# Reshaping a minibinder against the copper resistance protein CopC

The target is CopC from Hyphomicrobiales: MPHFETLPGPAQKAERPILLAHAIVVRTSPAQDGVAAGNIGKVDVWYDAGIRDAFAALAVISASGERVDKRDAAIDRADPAHVSVSVNPLGPGKYTVRYRALSADGHLVSGAWDFEVRP

The starting minibinder has 92 residues: QRRRRNDFDPQGGEDYEWDRLQRFYERIAREARRLLSPGMSRREKRRVLENFMERNYRREFYRIMREAGFSSEEELRKMFEEFIEVILDILQ

In silico complex, binder last:
């Protein structure tokens, strides 16, 4: 019996006529699983569609669970697909960025990525 | 310099709450499509939809968003208003 049975994906993704597009993250800074300087000042995410302002959420959490962003997440004035948040100076360690958004196309997206600051 | 207030709690609400909001949105969008006539202006559509949402869905929306990690009343109101705008944009 083949190991690679193709399981049908959730039908709800393909059968929802009111969904126009699925917003995805196309770029991050720092890079996913990348290394950053402690003095980067901000963290960024770019989506493949514009994001509704009230839904743009972006937070940075240290390995100890401390929130280290300045709670000022905002859409870039020149690029509605670009959200950034300011951060305090970062000590060495691993950081997790969590994001949530509602695209102008009506799709909800959430996720996280990690980066590291070296000593 | 104007900073957006952001009371998002990254420890509150996980992926399943965001999925729940997606299904909630889809239900509302289907009802809105039946409620809004093609001949209405955008202003008329907004007013009709705002009244419908306020009467039928505000409490549920706020509950879902609080479970997803948002607690500021001012932010919840702005989120509700923008949610309505997305529905209008999709149905235009």
């Amino acid at each position: 019996m083949p190991h690679f049975e193709t399981l049908p994906g959730p039908a709800q993704k393909a059968e929802r006529p009111i969904l126009l597009a699925h917003a995805i993250v196309v770029r991050t800074s720092p890079a996913q699983d990348g290394v950053a300087a402690g003095n980067i000042g901000k963290v960024d995410v770019w989506y493949d569609a514009g994001i509704r302002d009230a839904f743009a959420a972006l937070a940075v959490i240290s390995a100890s669970g401390e929130r280290v962003d300045k709670r000022d997440a905002a859409i870039d004035r020149a690029d509605p697909a670009h959200v950034s948040v300011s951060v305090n100076p970062l000590g060495p360690g691993k950081y997790t960025v969590r994001y949530r958004a509602l695209s102008a196309d009506g799709h909800l997206v959430s996720g996280a990525w990690d980066f590291e600051v070296r000593p | 310099q104007r900073r957006r207030r952001n009371d998002f709690d990254p420890q509150g609400g996980e992926d399943y709450e965001w999925d729940r909001l997606q299904r909630f949105y889809e239900r509302i969008a289907r009802e809105a499509r039946r409620l809004l006539s093609p001949g209405m202006s955008r202003r008329e559509k907004r007013r009709v939809l705002e009244n419908f949402m306020e009467r039928n869905y505000r409490r549920e929306f706020y509950r879902i968003m609080r479970e997803a990690g948002f607690s500021s009343e001012e932010e919840l109101r702005k989120m509700f208003e923008e949610f309505i705008e997305v529905i209008l944009d999709i149905l235009q």

The site on CopC spans several strands and a short helical stretch. Its nonpolar residues, including F55, A57, A59, L102 and L108, lie alongside the arginines R52, R67, R71, R98 and R100. The binder meets this surface with an N-terminal loop and three helices.

All structures and effects on binding described here are computed, not measured. Each variant is made from, and compared with, the parent, meaning the best design up to that point.

## D9E

Binder D9, in the N-terminal loop, has no lasting contact with CopC. What happens when D9E lengthens it by one carbon?

Predicted affinity rises, and this variant becomes the parent. E9 forms salt bridges with target R67 and R71. The charge is the same, so the benefit in this pose probably comes from reach.

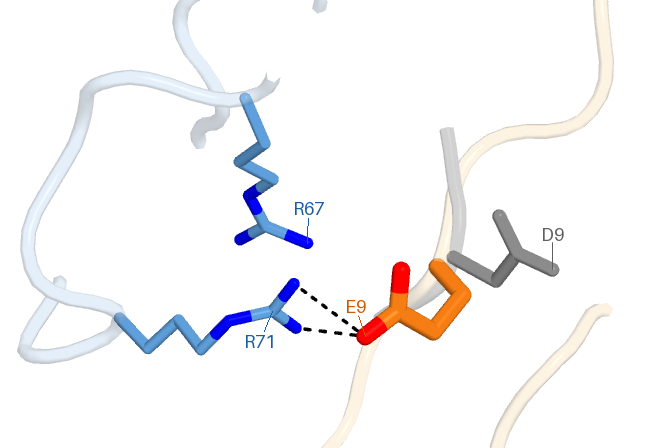
D9E is shown with the old side chain in gray, the new one in orange, and target R67 and R71 in blue. Throughout, dashed lines are the polar contacts of just the one model drawn; the text follows the consensus of the predictions, so the two can differ.

## Q22L+I90S

Binder Q22 in helix 1 rests against target L108, and I90 in helix 3 against target D105. How does the design fare with leucine and serine in their places?

It is far less likely to bind, by the model, and the parent stays. No reliable pose emerges. Losing isoleucine's bulk or glutamine's polar tip could be responsible, but the two changes cannot be separated.

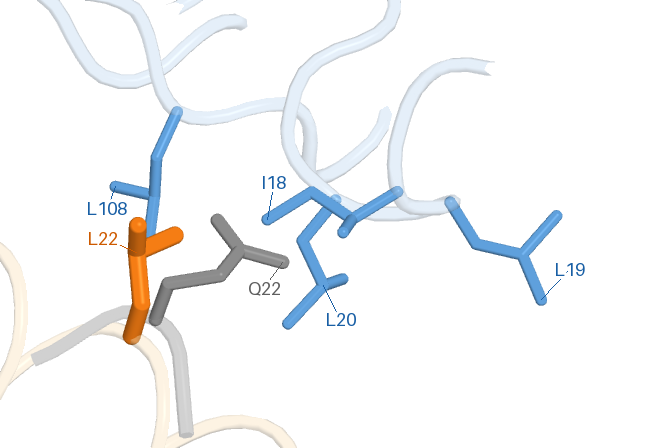
Q22L is shown with target I18, L19, L20 and L108.

## A68Y

In binder helix 2, A68 hydrogen-bonds through its backbone to target R100. What does tyrosine do here?

Predicted affinity falls steeply, and the change is dropped. The model cannot place the binder with confidence. A backbone bond needs no large side chain, and the ring may crowd its surroundings.

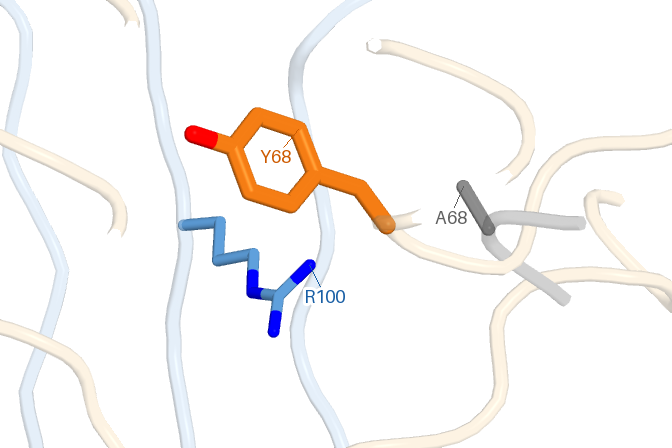
A68Y appears beside target R100.

## E17L+A68L

Binder E17 in helix 1 grazes target R100, the arginine bonded to the backbone of binder A68. What if both binder residues become leucine?

The predicted effect is strongly negative, with no dependable pose, so the parent is kept. Crowding at position 68 would fit the tyrosine result, although removing a negative charge near R100 may also matter.

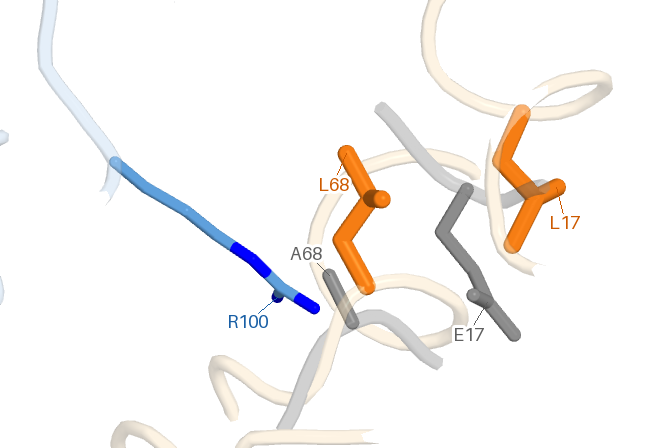
E17L+A68L is drawn with target R100.

## E85T

Binder E85 in helix 3 makes only glancing contact with target R52. Does a shorter, uncharged threonine make a difference?

Predicted affinity is about the same, and the parent stays. T85 still brushes R52, while binder D89 loses its salt bridge to that arginine. Neither the charge at 85 nor that bridge seems essential.

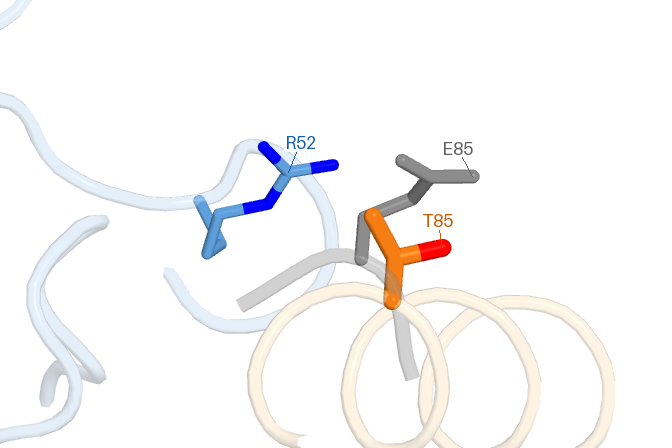
E85T is shown next to target R52.

## W18T+R30N

Binder W18 in helix 1 lies against target F55, R100, A101, L108, V109 and S110, and hydrogen-bonds to the V109 backbone. R30, in the same helix, has no regular partner on CopC. What follows from changing them to threonine and asparagine?

Predicted affinity falls sharply, and the pair is discarded. The binder's placement becomes uncertain. Loss of the broad indole ring is the likelier cause, though this variant does not isolate it.

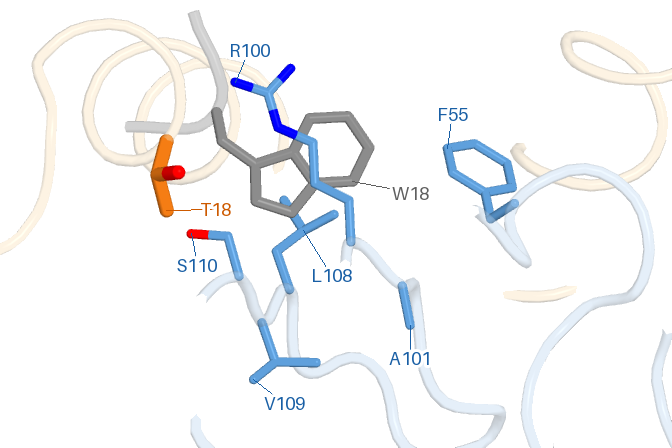
W18T is laid onto the parent's pose, with target F55, R100, A101, L108, V109 and S110.

## P10W

Binder P10, in the N-terminal loop, sits on target A59, I61 and R98. How does the much larger tryptophan compare?

The variant is far more likely to bind, by the model, and becomes the parent. W10 keeps those partners and adds target Y99 and R100. Binder F8 gives up target A59 and R100, and binder E9 loses its bridge to R67. The wide ring probably outweighs these losses by covering more of the strands, including the arginines' hydrocarbon stems.

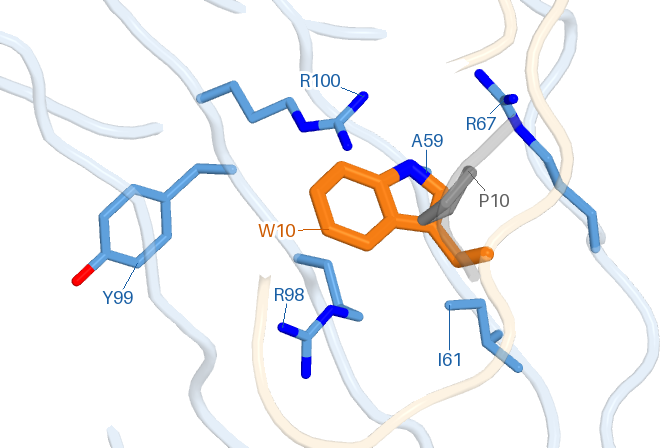
P10W is shown among target A59, I61, R67, R98, Y99 and R100.

## Q22E+Y25F

In binder helix 1, Q22 leans on target L108, while Y25 only skims target G106 and L108. What comes of making the first acidic and removing the second's hydroxyl?

The predicted effect is positive, and both changes are carried forward. In a shifted pose, E22 stays on L108, F25 settles onto G106 and L108, and binder F8 gains target A59, R98 and R100. A ring without a hydroxyl may suit this nonpolar patch better, but neither change can be credited alone.

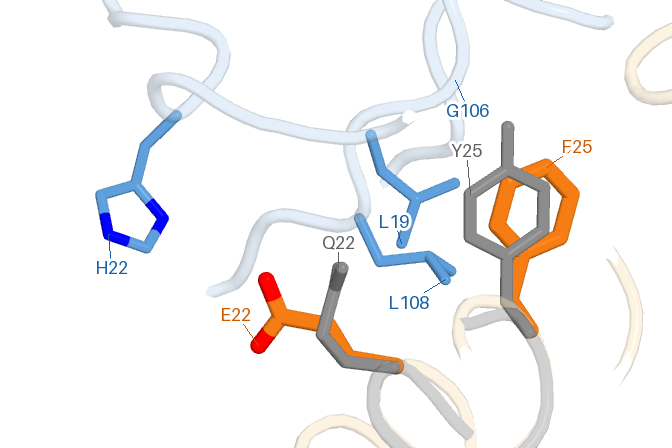
Q22E+Y25F is shown with target L19, H22, G106 and L108, the old binder laid onto the new pose.

## E9D+G13A

Neither E9 nor G13 in the binder's N-terminal loop has a persistent target contact in this parent. What happens with aspartate back at 9 and alanine at 13?

Predicted affinity falls a long way, and the parent stays. Neither new residue engages CopC, but the pose moves: binder F8 leaves target A57, A59 and R98, while binder E26 picks up target P17 and I18. The loop may be reshaped, perhaps because alanine cannot adopt all of glycine's backbone angles, though E9D could contribute.

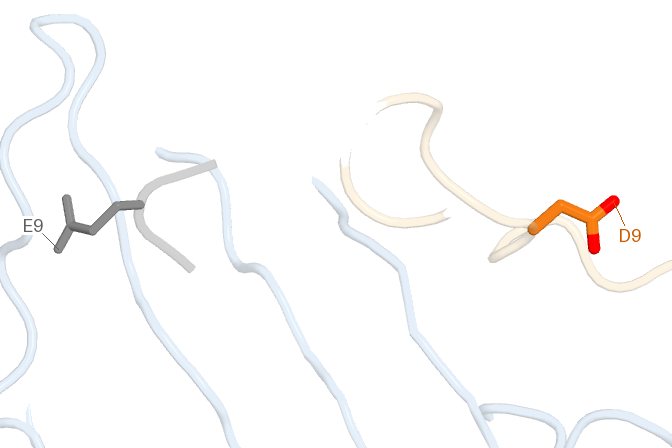
E9D is shown with the old binder laid onto the new pose and no target residue close enough to draw.

## E26R+K78R

Binder E26 in helix 1 now holds no stable contact, and K78 in helix 3 just reaches target A54. What do arginines at both positions bring?

The predicted effect is roughly neutral, so neither is kept. R26 finds no firm partner, while R78 forms a salt bridge with target D53 and rests on A54. The pose shifts and binder F8 loses target A59 and R98, which may offset the new bridge.

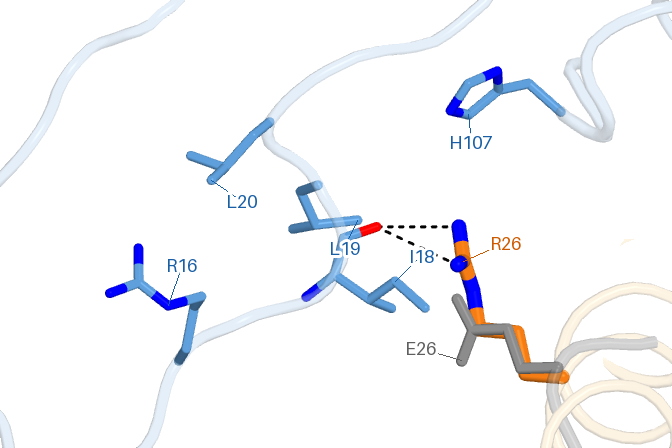
E26R appears with target R16, I18, L19, L20 and H107.

## R4L

Near the binder's N-terminus, R4 has only a faint contact with target R71. What is the effect of an uncharged leucine?

By the model, the variant is much less likely to bind, and it is set aside. No trustworthy pose is found, and so light an original contact does not explain the loss.

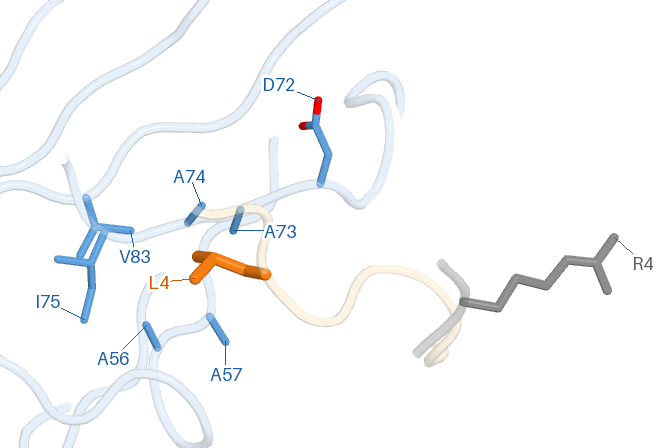
R4L is overlaid on the parent's pose, near target A56, A57, D72, A73, A74, I75 and V83.

## L21Y

Binder L21 in helix 1 nestles against target F55 and L108. How does tyrosine fare in that space?

The predicted effect is heavily negative, and leucine stays. The model settles on no clear arrangement of the complex. A longer, rigid side chain with a polar tip probably fits poorly between these hydrophobic neighbors.

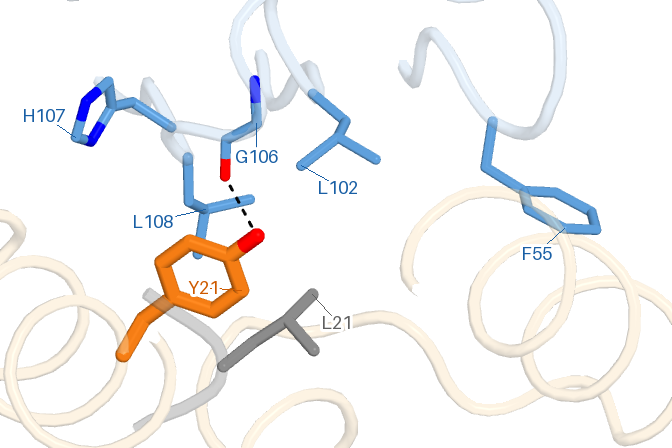
L21Y is shown with target F55, L102, G106, H107 and L108.

## F70I

Binder F70, in the loop after helix 2, lightly touches target R100. What if its ring gives way to a branched isoleucine?

Predicted affinity falls, and the parent is retained. I70 makes no consistent contact. Binder W10 gains target A59, Y99 and R100, while binder F8 loses A59 and R98, suggesting that F70 indirectly influences how the N-terminal loop sits.

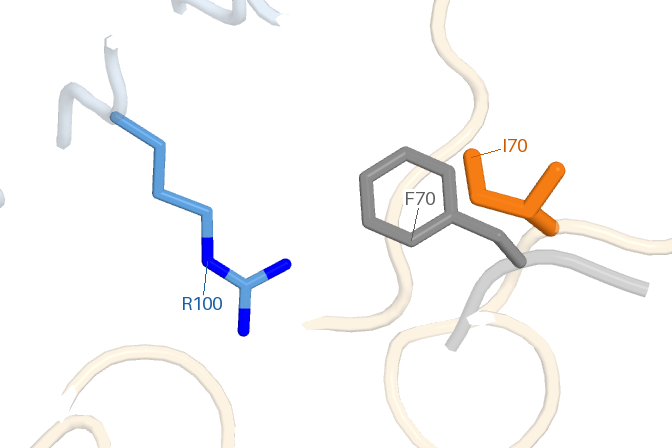
F70I is drawn beside target R100.

## W18E

Binder W18 spans target F55, R100, A101 and L108 through S110, and now hydrogen-bonds to the backbones of both A101 and V109. What does glutamate do in its place?

Predicted affinity falls drastically, leaving no convincing pose, and W18 stays. This single change isolates the position's importance. Glutamate could in principle pair with R100, but it offers neither the indole's flat surface nor its hydrogen-bond donor, which probably explains the loss.

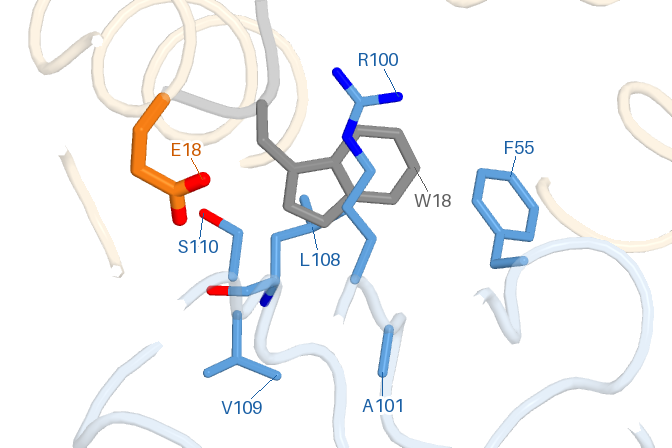
W18E is laid onto the parent's pose, with target F55, R100, A101, L108, V109 and S110.

## E9N

Binder E9 still lacks a regular partner on CopC. Does it matter if this loop residue becomes a neutral asparagine?

The variant is about as likely to bind, by the model, and E9 is kept. N9 is likewise unengaged, while binder K78 gains a salt bridge with target D53. The charge at 9 seems dispensable now that its earlier bridges are gone.

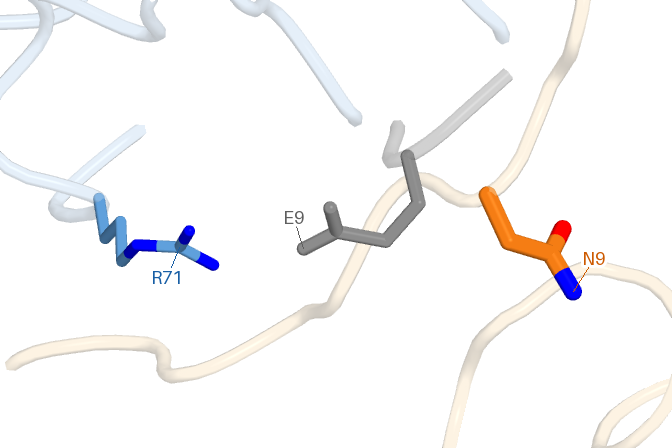
E9N appears with target R71.

## N6G+F25L

Binder N6 in the loop has no settled contact, while F25 in helix 1 covers target G106 and L108. How do the smaller glycine and leucine compare?

Predicted affinity hardly moves, and the parent stays. G6 grazes target A57 and R67, and L25 keeps G106 but not L108. The salt bridge to target R52 passes from binder E82 to D89, and binder I90 moves from target D105 to G106. These small exchanges may cancel out.

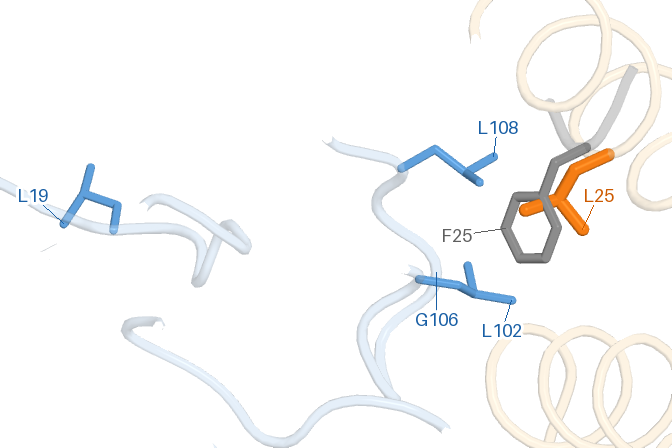
F25L is shown with target L19, L102, G106 and L108.

## E9D+F61N

Binder E9 has no fixed hold on CopC, whereas F61 in helix 2 presses against target F55. What results from aspartate at 9 and asparagine at 61?

The predicted effect is severely negative, and both are dropped. The complex has no well-defined pose. Stripping an aromatic partner from F55 is a plausible cause, but E9D also appears in an earlier steep loss and may share the blame.

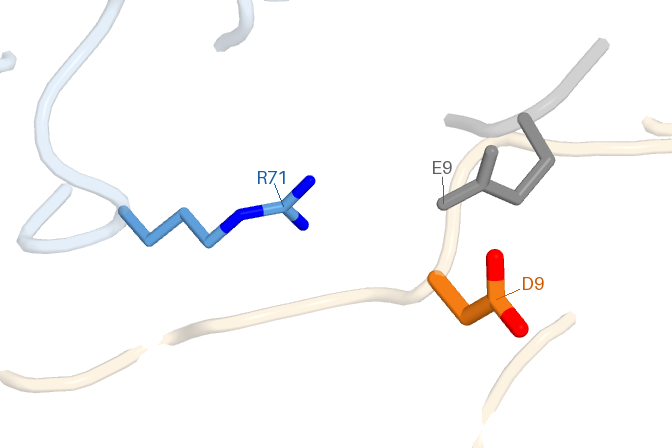
E9D is overlaid on the parent's pose, with target R71.

## E17D

Binder E17 in helix 1 is just within reach of target R100. What happens when it keeps its charge but loses one carbon?

The design becomes far less likely to bind, by the model, and the parent stands. No pose is reliable, and the marginal contact alone does not explain the drop. Aspartate's shorter reach or weaker preference for helices may be involved.

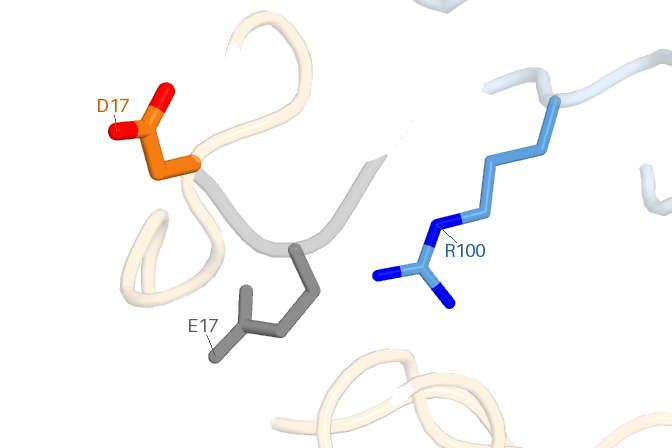
E17D is laid onto the parent's pose beside target R100.

## D9E+P10W+Q22E+Y25F

The best design overall carries these four changes: QRRRRNDFEWQGGEDYEWDRLERFFERIAREARRLLSPGMSRREKRRVLENFMERNYRREFYRIMREAGFSSEEELRKMFEEFIEVILDILQ

Its predicted affinity is far above that of the starting design, and its interface is modelled with confidence.

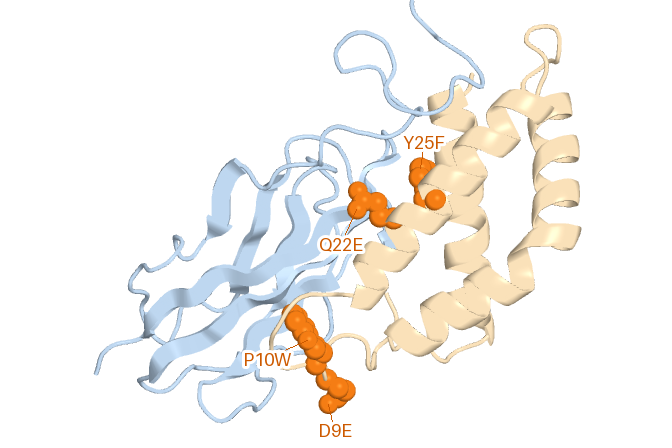
The final complex shows CopC in pale blue and the binder in pale orange, with side chains that differ from the start as orange spheres.

## What does CopC want from a binder?

The predictions favor a hydrophobic core around target F55 and L108. Binder position 18 calls for tryptophan, which combines broad packing with hydrogen bonds to the target backbone, and position 21 prefers leucine to tyrosine. Binder F61, M79 and F83 also surround F55, though none is tested alone. At binder position 25, phenylalanine and leucine both appear acceptable, each judged alongside another change.

Over the strands bearing target A59 and R98, the predictions favor aromatic residues in the binder's loop. Tryptophan at 10 gives the largest gain, although in the final pose it rests only on R98 and binder F8 covers most of that surface. Around the core, binder D7, D15 and E82 pair with target R67, R100 and R52, respectively, yet gaining or losing a peripheral salt bridge often leaves predicted affinity level.

The predictions argue against bulk at binder position 68, shortening E17, and the changes R4L and F70I. All of these residues have only a backbone bond or a light contact with CopC, so a small footprint does not mean a position is free to change.